User: The target is arylsulfate sulfotransferase from Alphaproteobacteria: MDKRSLSIAGHRTSIALEPEFWAALEFMAAEKSQTMAGLIRDIDENRETANLSSAARLAVLRWYQSRAAAL

The starting nanobody is: QLQLQESGPGLVKPSETLSLTCTVSGGSISRIFYIWGWIRQPPGKGLEWIGHIDSSGFTKYNPSLENRVTISVDTSKNQFSLKLSSVTAADTAVYYCARKALLNLSDFHRGQGTLVTVSS

The two are predicted to dock like this:
């Protein structure tokens, strides 16, 4: 479990994710030429869940699912 | 407010290519967590997923159609398109473009649909 602190809209937010999820998020951000903070902000602003770490894991899962099969 | 509008010829001759465009307003096609798709409904039948494209240009197609289908995106016009080659009467259907949000699976928007008839 790797913890990172990010500045989101002037507030520091701490997120803990397994290394595999950080690697996936870094790949996703690089593909879109987007910063990690920008990507997490998109997830935070649009999440269905109360927990940002859970929302980030779901975002990774659904992004890969969209490339593997019909959604 | 998001709007999706299908456009293209309503009549296509057999063996020719069906070509449709979806114009998107009230939202950007370039956002990472959305997929943009085409679905169709033949007369008296259920909905059939044709395929989808994401903002990076990655496509996924229905295996039964994949050798005849091309979906593409034009970010400068905020549009995405469908080409279906070698059409027959079986391709007569109402065609819909759609957007699905990956971050909120209940966030699904579909256009009004356009009837395409394949006939001599």
């Amino acid at each position: 479990m790797d913890k990172r602190s990010l500045s989101i809209a002037g507030h520091r937010t701490s997120i803990a994710l397994e290394p595999e999820f950080w690697a996936a998020l870094e790949f996703m951000a690089a593909e879109k030429s987007q910063t990690m903070a920008g990507l997490i902000r998109d997830i935070d602003e649009n999440r269905e869940t109360a927990n940002l770490s859970s929302a980030a894991r779901l975002a990774v899962l659904r992004w890969y699912q969209s490339r593997a099969a019909a959604l | 407010q998001l709007q999706l509008q299908e456009s293209g010829p309503g009549l296509v001759k057999p063996s020719e290519t069906l070509s449709l465009t979806c114009t998107v307003s009230g939202g950007s096609i370039s956002r990472i967590f959305y997929i943009w798709g085409w679905i169709r409904q033949p007369p008296g039948k259920g909905l059939e997923w044709i395929g989808h494209i994401d903002s990076s240009g990655f496509t996924k197609y229905n295996p039964s159609l994949e050798n005849r289908v091309t979906i593409s995106v034009d970010t400068s016009k905020n549009q995405f398109s469908l080409k279906l080659s070698s059409v027959t009467a079986a391709d007569t259907a109402v065609y819909y473009c759609a957007r699905k949000a990956l971050l909120n699976l209940s966030d699904f928007h579909r256009g009004q649909g356009t009837l395409v008839t394949v006939s001599s």

Reply: All structures and effects on binding here are computed estimates, untested by experiment.

User: Numbering sequentially along each chain, the first candidate changes the binder's I to V at position 35 and N to K at position 104. The old residues touch target L71 and E48, respectively. Does this give better affinity than the starting design has?

Reply: Yes, better predicted affinity, so this becomes the running best, with both mutations kept. V35 and K104 touch the same target residues as before. Lysine's positive charge plausibly suits E48, but neither mutation can take the credit alone.

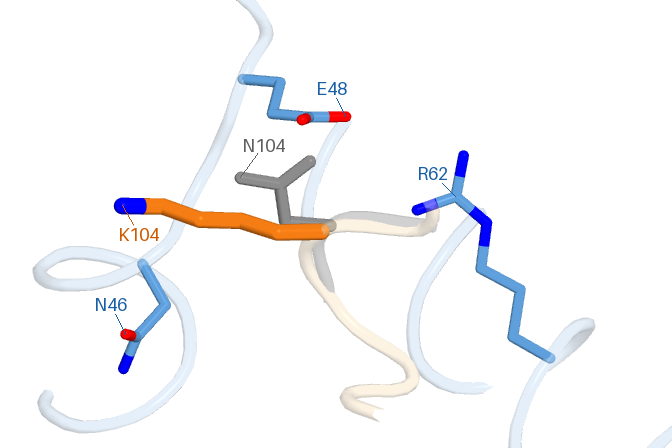
N to K at position 104 is shown near target N46, E48 and R62, with the old side chain gray, the new one orange and target residues blue. In every panel, a dashed line is a polar contact in that particular model; a bond that most other predictions lack is treated as absent in the text.

User: I only have budget for improvements. Does R to H at position 31 with H to F at position 52 qualify? R31 forms a salt bridge with target D42, while H52 hydrogen-bonds to the target's S66 backbone and touches L71.

Reply: It doesn't; predicted binding falls sharply, and no reliable complex emerges. Phenylalanine cannot make histidine's hydrogen bond, and position 31 loses a dependable charge, so either might contribute.

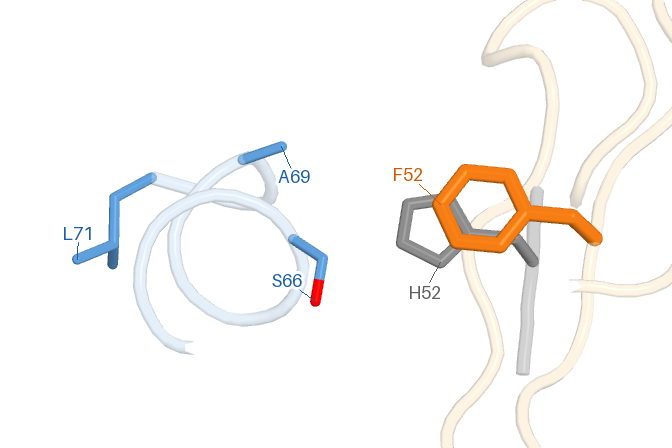
H to F at position 52 is shown near target S66, A69 and L71.

User: Comment on whether K to Y at both positions 60 and 104 favours binding. K60 hydrogen-bonds to the target's A68 backbone and touches A68 and A69; K104 meets target E48.

Reply: The pair strongly disfavours predicted binding, leaving the new contacts uncertain. Two flexible, charged side chains become neutral rings, which may fit poorly at either site.

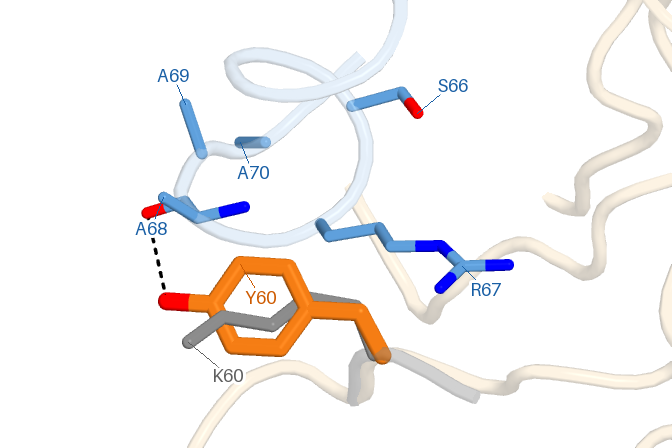
K to Y at position 60 is shown beside target S66 through A70.

User: Is L to I at position 102 harmful or helpful? L102 rests against target R62 and S66, and its backbone hydrogen-bonds to R62.

Reply: Very harmful, the prediction suggests, with no trustworthy placement of the binder. Size and hydrophobicity hardly change, so shape probably matters: isoleucine branches closer to the backbone and may disturb the loop.

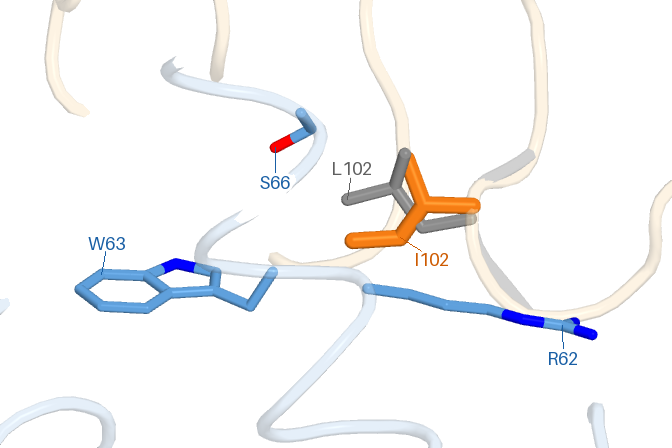
L to I at position 102 is shown with target R62, W63 and S66.

User: Does D to S at position 54 give better affinity than the running best has? D54 forms a salt bridge with target R67.

Reply: No, far poorer predicted affinity, without a dependable bound structure. Neutral serine cannot replace that charge pairing, which likely explains the loss.

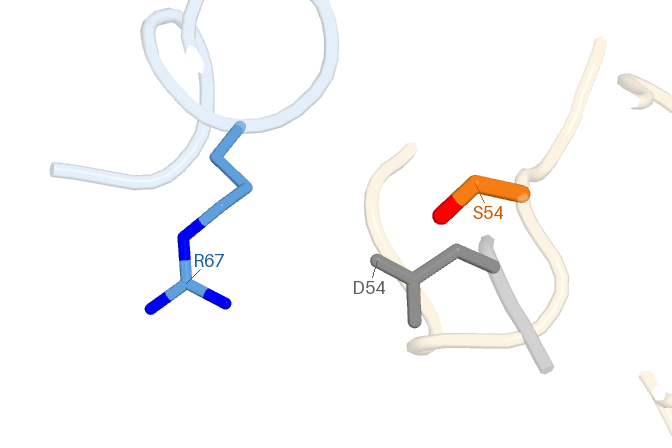
D to S at position 54 is shown beside target R67.

User: Does V to I at position 35 with L to Y at position 105 earn a place in my budget? V35 touches target L71, and L105 touches target R62.

Reply: It doesn't; modelled binding drops steeply, and the interface is unresolved. Isoleucine is accommodated in the starting design, so the bulky tyrosine is the likelier cause, though it is not tested alone.

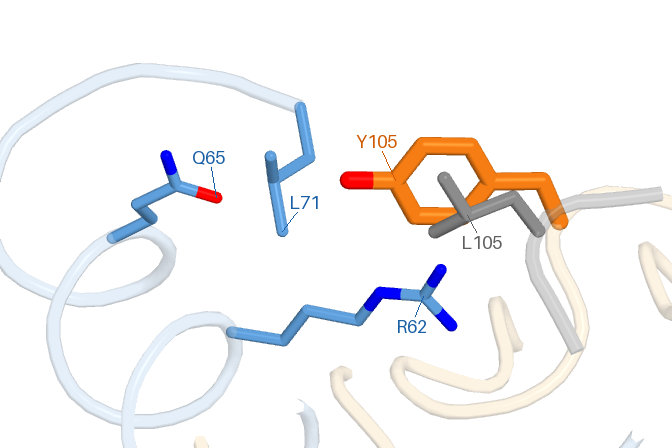
L to Y at position 105 is shown near target R62, Q65 and L71.

User: Does V to G at position 35, where valine contacts target L71, favour or disfavour binding?

Reply: It disfavours binding in the prediction. G35 only grazes L71, suggesting that a hydrophobic side chain is useful for reaching the target's terminal leucine.

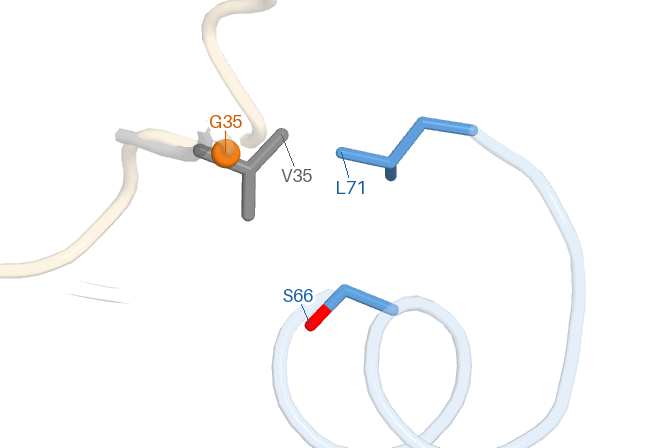
V to G at position 35 is shown with target S66 and L71.

User: Is V to Y at position 35 with L to W at position 102 harmful or helpful? V35 meets target L71, and L102 meets target R62 and S66.

Reply: Very harmful, judging by the prediction, which settles on no convincing complex. Either large ring could crowd a site that suits a smaller aliphatic residue.

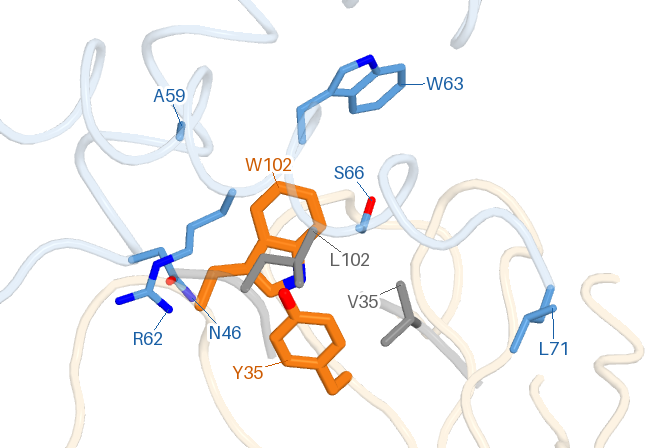
V to Y at position 35 and L to W at position 102 are shown near target R62, W63, S66 and L71.

User: Does K to Y at position 104 alone beat the running best for affinity? The lysine lies against target E48.

Reply: No, predicted affinity is much poorer. Y104 still touches E48, and binder L102 gains contact with target W63, so keeping contacts is not enough. Losing the positive charge near E48 is a plausible cause, as is the ring's bulk.

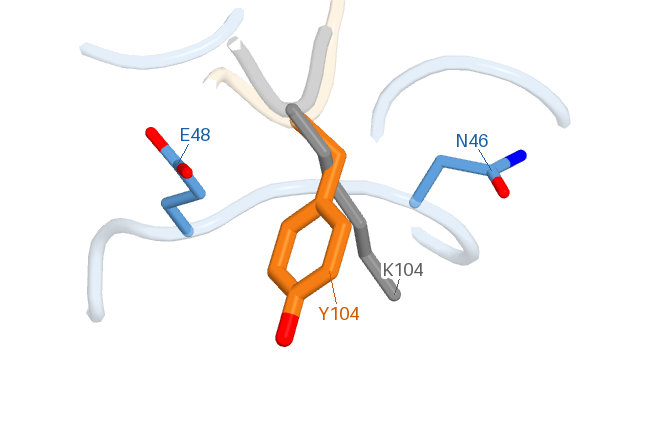
K to Y at position 104 is shown beside target N46 and E48.

User: Does L to D at position 103 with K to R at position 104 qualify for my budget? L103 sits against target I43, N46 and A59, and K104 against target E48.

Reply: It doesn't; expected binding goes far down, with no reliable contacts to inspect. Arginine preserves the charge, so I suspect the aspartate, which would face a largely hydrophobic patch, but the effects are not separated.

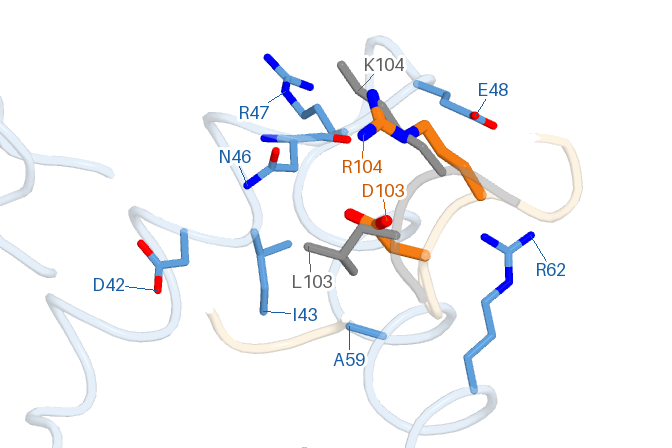
L to D at position 103 and K to R at position 104 are shown near target I43, N46, E48 and A59.

User: Comment on S to N at position 56. The serine touches target E31 and hydrogen-bonds to it.

Reply: It strongly disfavours modelled binding. N56 still touches E31, but its hydrogen bond goes to the backbone. Serine's short hydroxyl may suit the glutamate better, though this modest shift does not fully explain so large a loss.

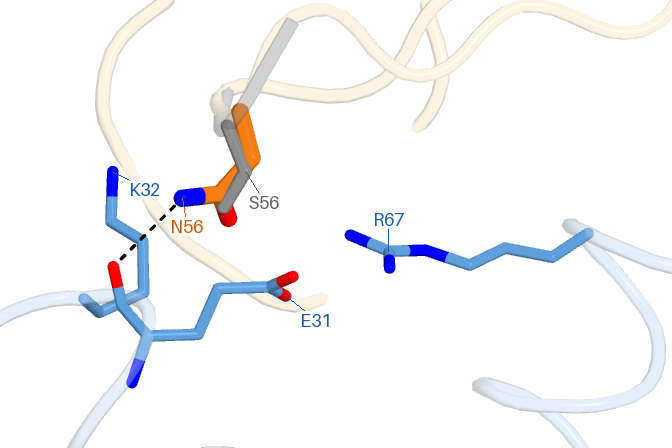
S to N at position 56 is shown with target E31, K32 and R67.

User: Is R to Q at position 31 with S to Q at position 55 harmful or helpful? R31 pairs with target D42, and S55 hydrogen-bonds to target K32.

Reply: Very harmful, as predicted here, and the binder's placement is uncertain. Glutamine cannot form a salt bridge at 31 and may be too long at 55; their shares are unknown.

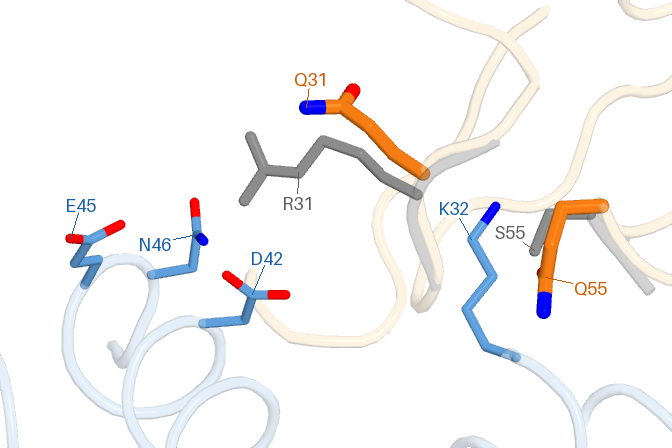
R to Q at position 31 and S to Q at position 55 are shown near target K32 and D42.

User: Do D to N at position 54 and L to T at position 102 improve affinity over the running best? D54 pairs with target R67, while L102 contacts target R62 and S66.

Reply: No, computed affinity is far poorer, with no credible bound arrangement. This echoes earlier losses: position 54 gives up its charge, and position 102 again branches near the backbone. Either may be enough.

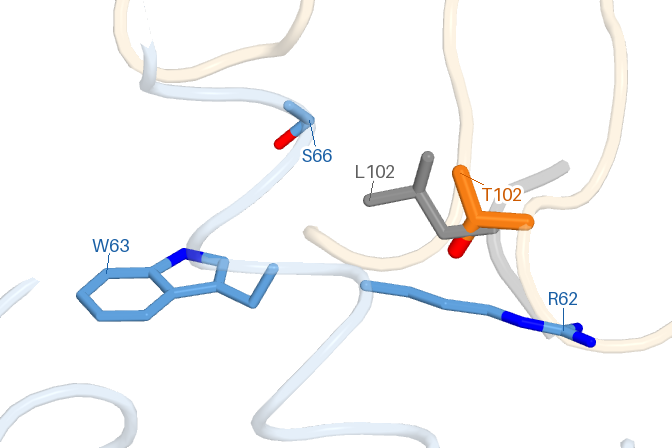
L to T at position 102 is shown with target R62, W63 and S66.

User: Is F to M at position 33 with H to F at position 52 worth my budget? F33 nestles among target M28, L39, D42, I43 and A59. H52 bonds to the target's S66 backbone and touches L71.

Reply: It isn't; predicted binding falls a long way, and the complex is poorly defined. Methionine may fill the hydrophobic patch less well than a ring, but the lost hydrogen bond at 52 could also be responsible.

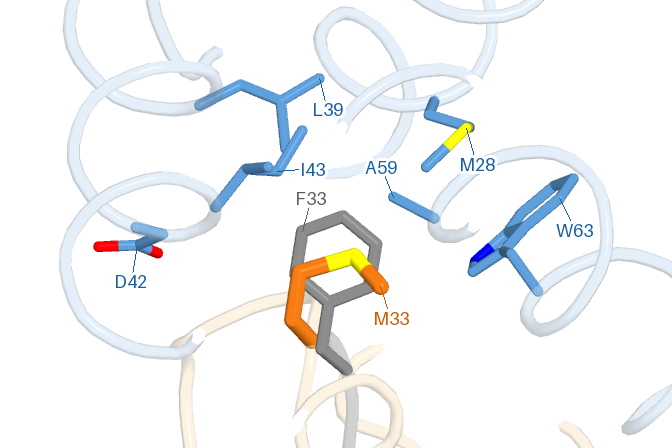
F to M at position 33 is shown among target M28, L39, D42, I43 and A59.

User: Does S to M at position 56 favour or disfavour binding? This is the serine that hydrogen-bonds to target E31.

Reply: It heavily disfavours predicted binding, and no dependable structure results. Both asparagine and methionine fare badly here, suggesting a need for small size, a hydroxyl, or both.

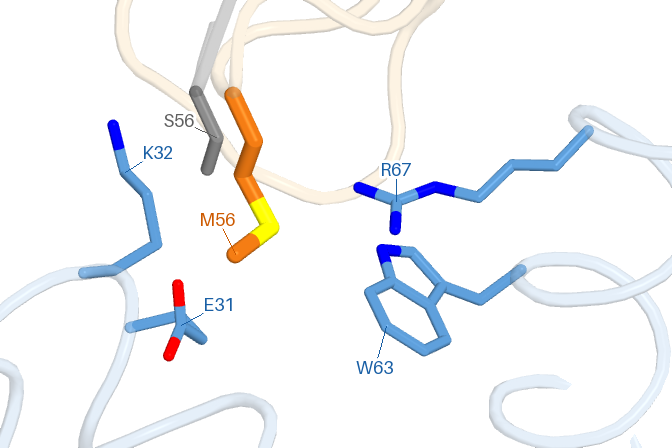
S to M at position 56 is shown near target E31, K32, W63 and R67.

User: Is R to H at position 31 harmful or helpful on its own? The arginine makes the salt bridge to target D42.

Reply: Neither, apparently: predicted binding is about equal, and the running best keeps R31. H31 rests against D42 without the salt bridge, while binder L102 gains contact with target W63. That bridge seems dispensable, which points toward H to F at position 52 as the problem when the two are combined.

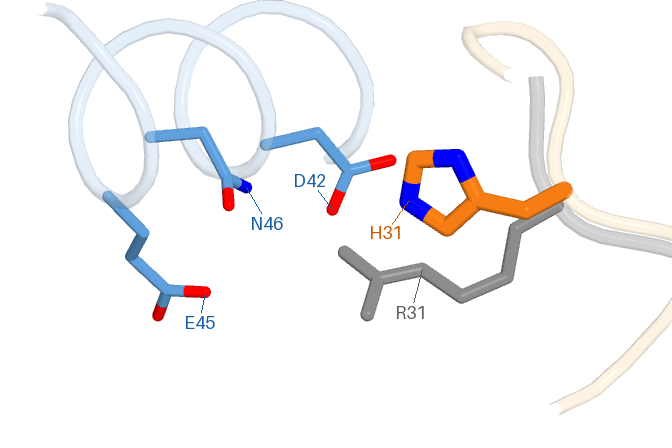
R to H at position 31 is shown beside target D42, E45 and N46.

User: Do Y to R at position 34 and L to I at position 102 give better affinity than the running best has? Y34 only brushes target N46; L102 contacts target R62 and S66.

Reply: No, much poorer predicted affinity, with the contacts unresolved. Isoleucine at 102 is already damaging alone, and arginine at 34 does not rescue it; its own effect is unclear.

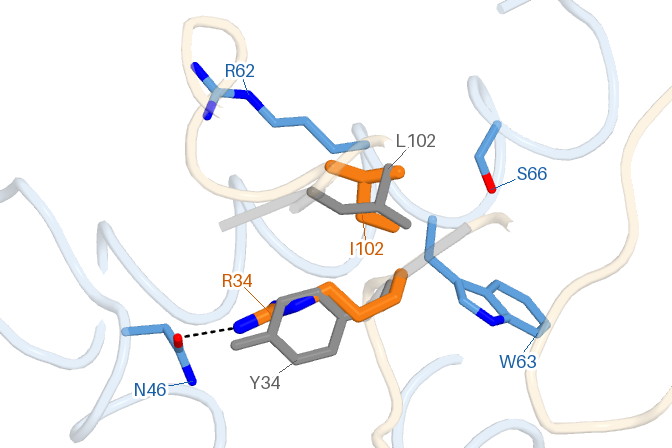
Y to R at position 34 and L to I at position 102 are shown with target N46, R62, W63 and S66.

User: Does A to D at position 101 qualify for my budget? The alanine has no consistent contact with the target.

Reply: It qualifies; predicted binding goes up, and the mutation joins the running best. D101 has no consistent target contact either, but binder R31 now packs against target D42, and binder L102 against target W63. Target K32 gains a hydrogen bond from the binder's S55 backbone, losing those from the S55 side chain and S30 backbone. Aspartate may act indirectly by shaping its loop, though the contacts do not establish why it helps.

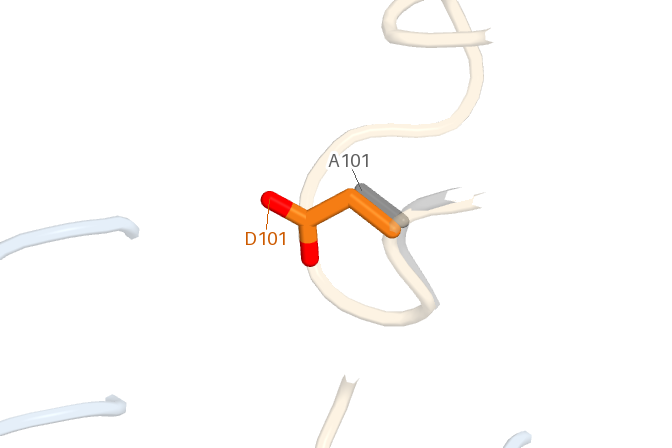
A to D at position 101 is shown, with no target residue close enough to draw.

User: Which design is best overall?

Reply: It carries I to V at position 35, A to D at position 101 and N to K at position 104. Its predicted binding is far better than the starting design's, with moderate confidence in the interface.

Its sequence is: QLQLQESGPGLVKPSETLSLTCTVSGGSISRIFYVWGWIRQPPGKGLEWIGHIDSSGFTKYNPSLENRVTISVDTSKNQFSLKLSSVTAADTAVYYCARKDLLKLSDFHRGQGTLVTVSS

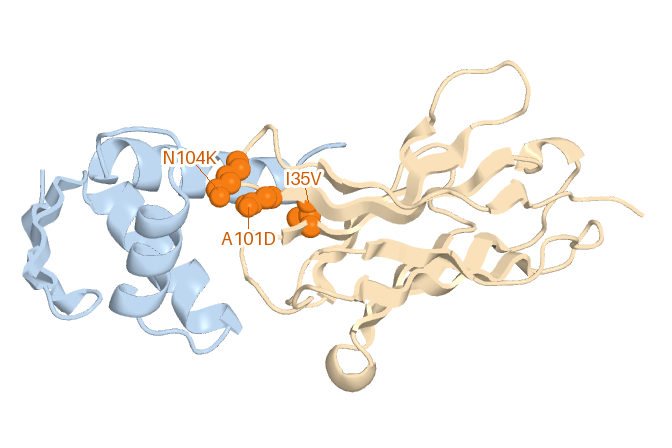
The whole final complex shows the target in pale blue and the binder in pale orange, with side chains that differ from the start as orange spheres.

User: What does this target want from a binder?

Reply: The predictions favour a closely fitted hydrophobic centre: binder F33 and L103 on the target patch around I43 and A59, leucine at 102 against target R62, W63 and S66, and a compact aliphatic residue at 35 against target L71.

Around it, they favour complementary charges, with binder D54 facing target R67 and binder K104 near target E48. Binder S56 and H52 supply hydrogen bonds to target E31 and S66, and aspartate at 101 seems to help indirectly. Evidence for binder F33, H52, S55, K60, L103 and L105 is less direct, since they change only in paired mutations.

Position 31 tolerates histidine, but the predictions argue against neutralizing 54, enlarging 56, removing the side chain at 35, placing tyrosine at 104, or reshaping the leucine at 102, even to isoleucine.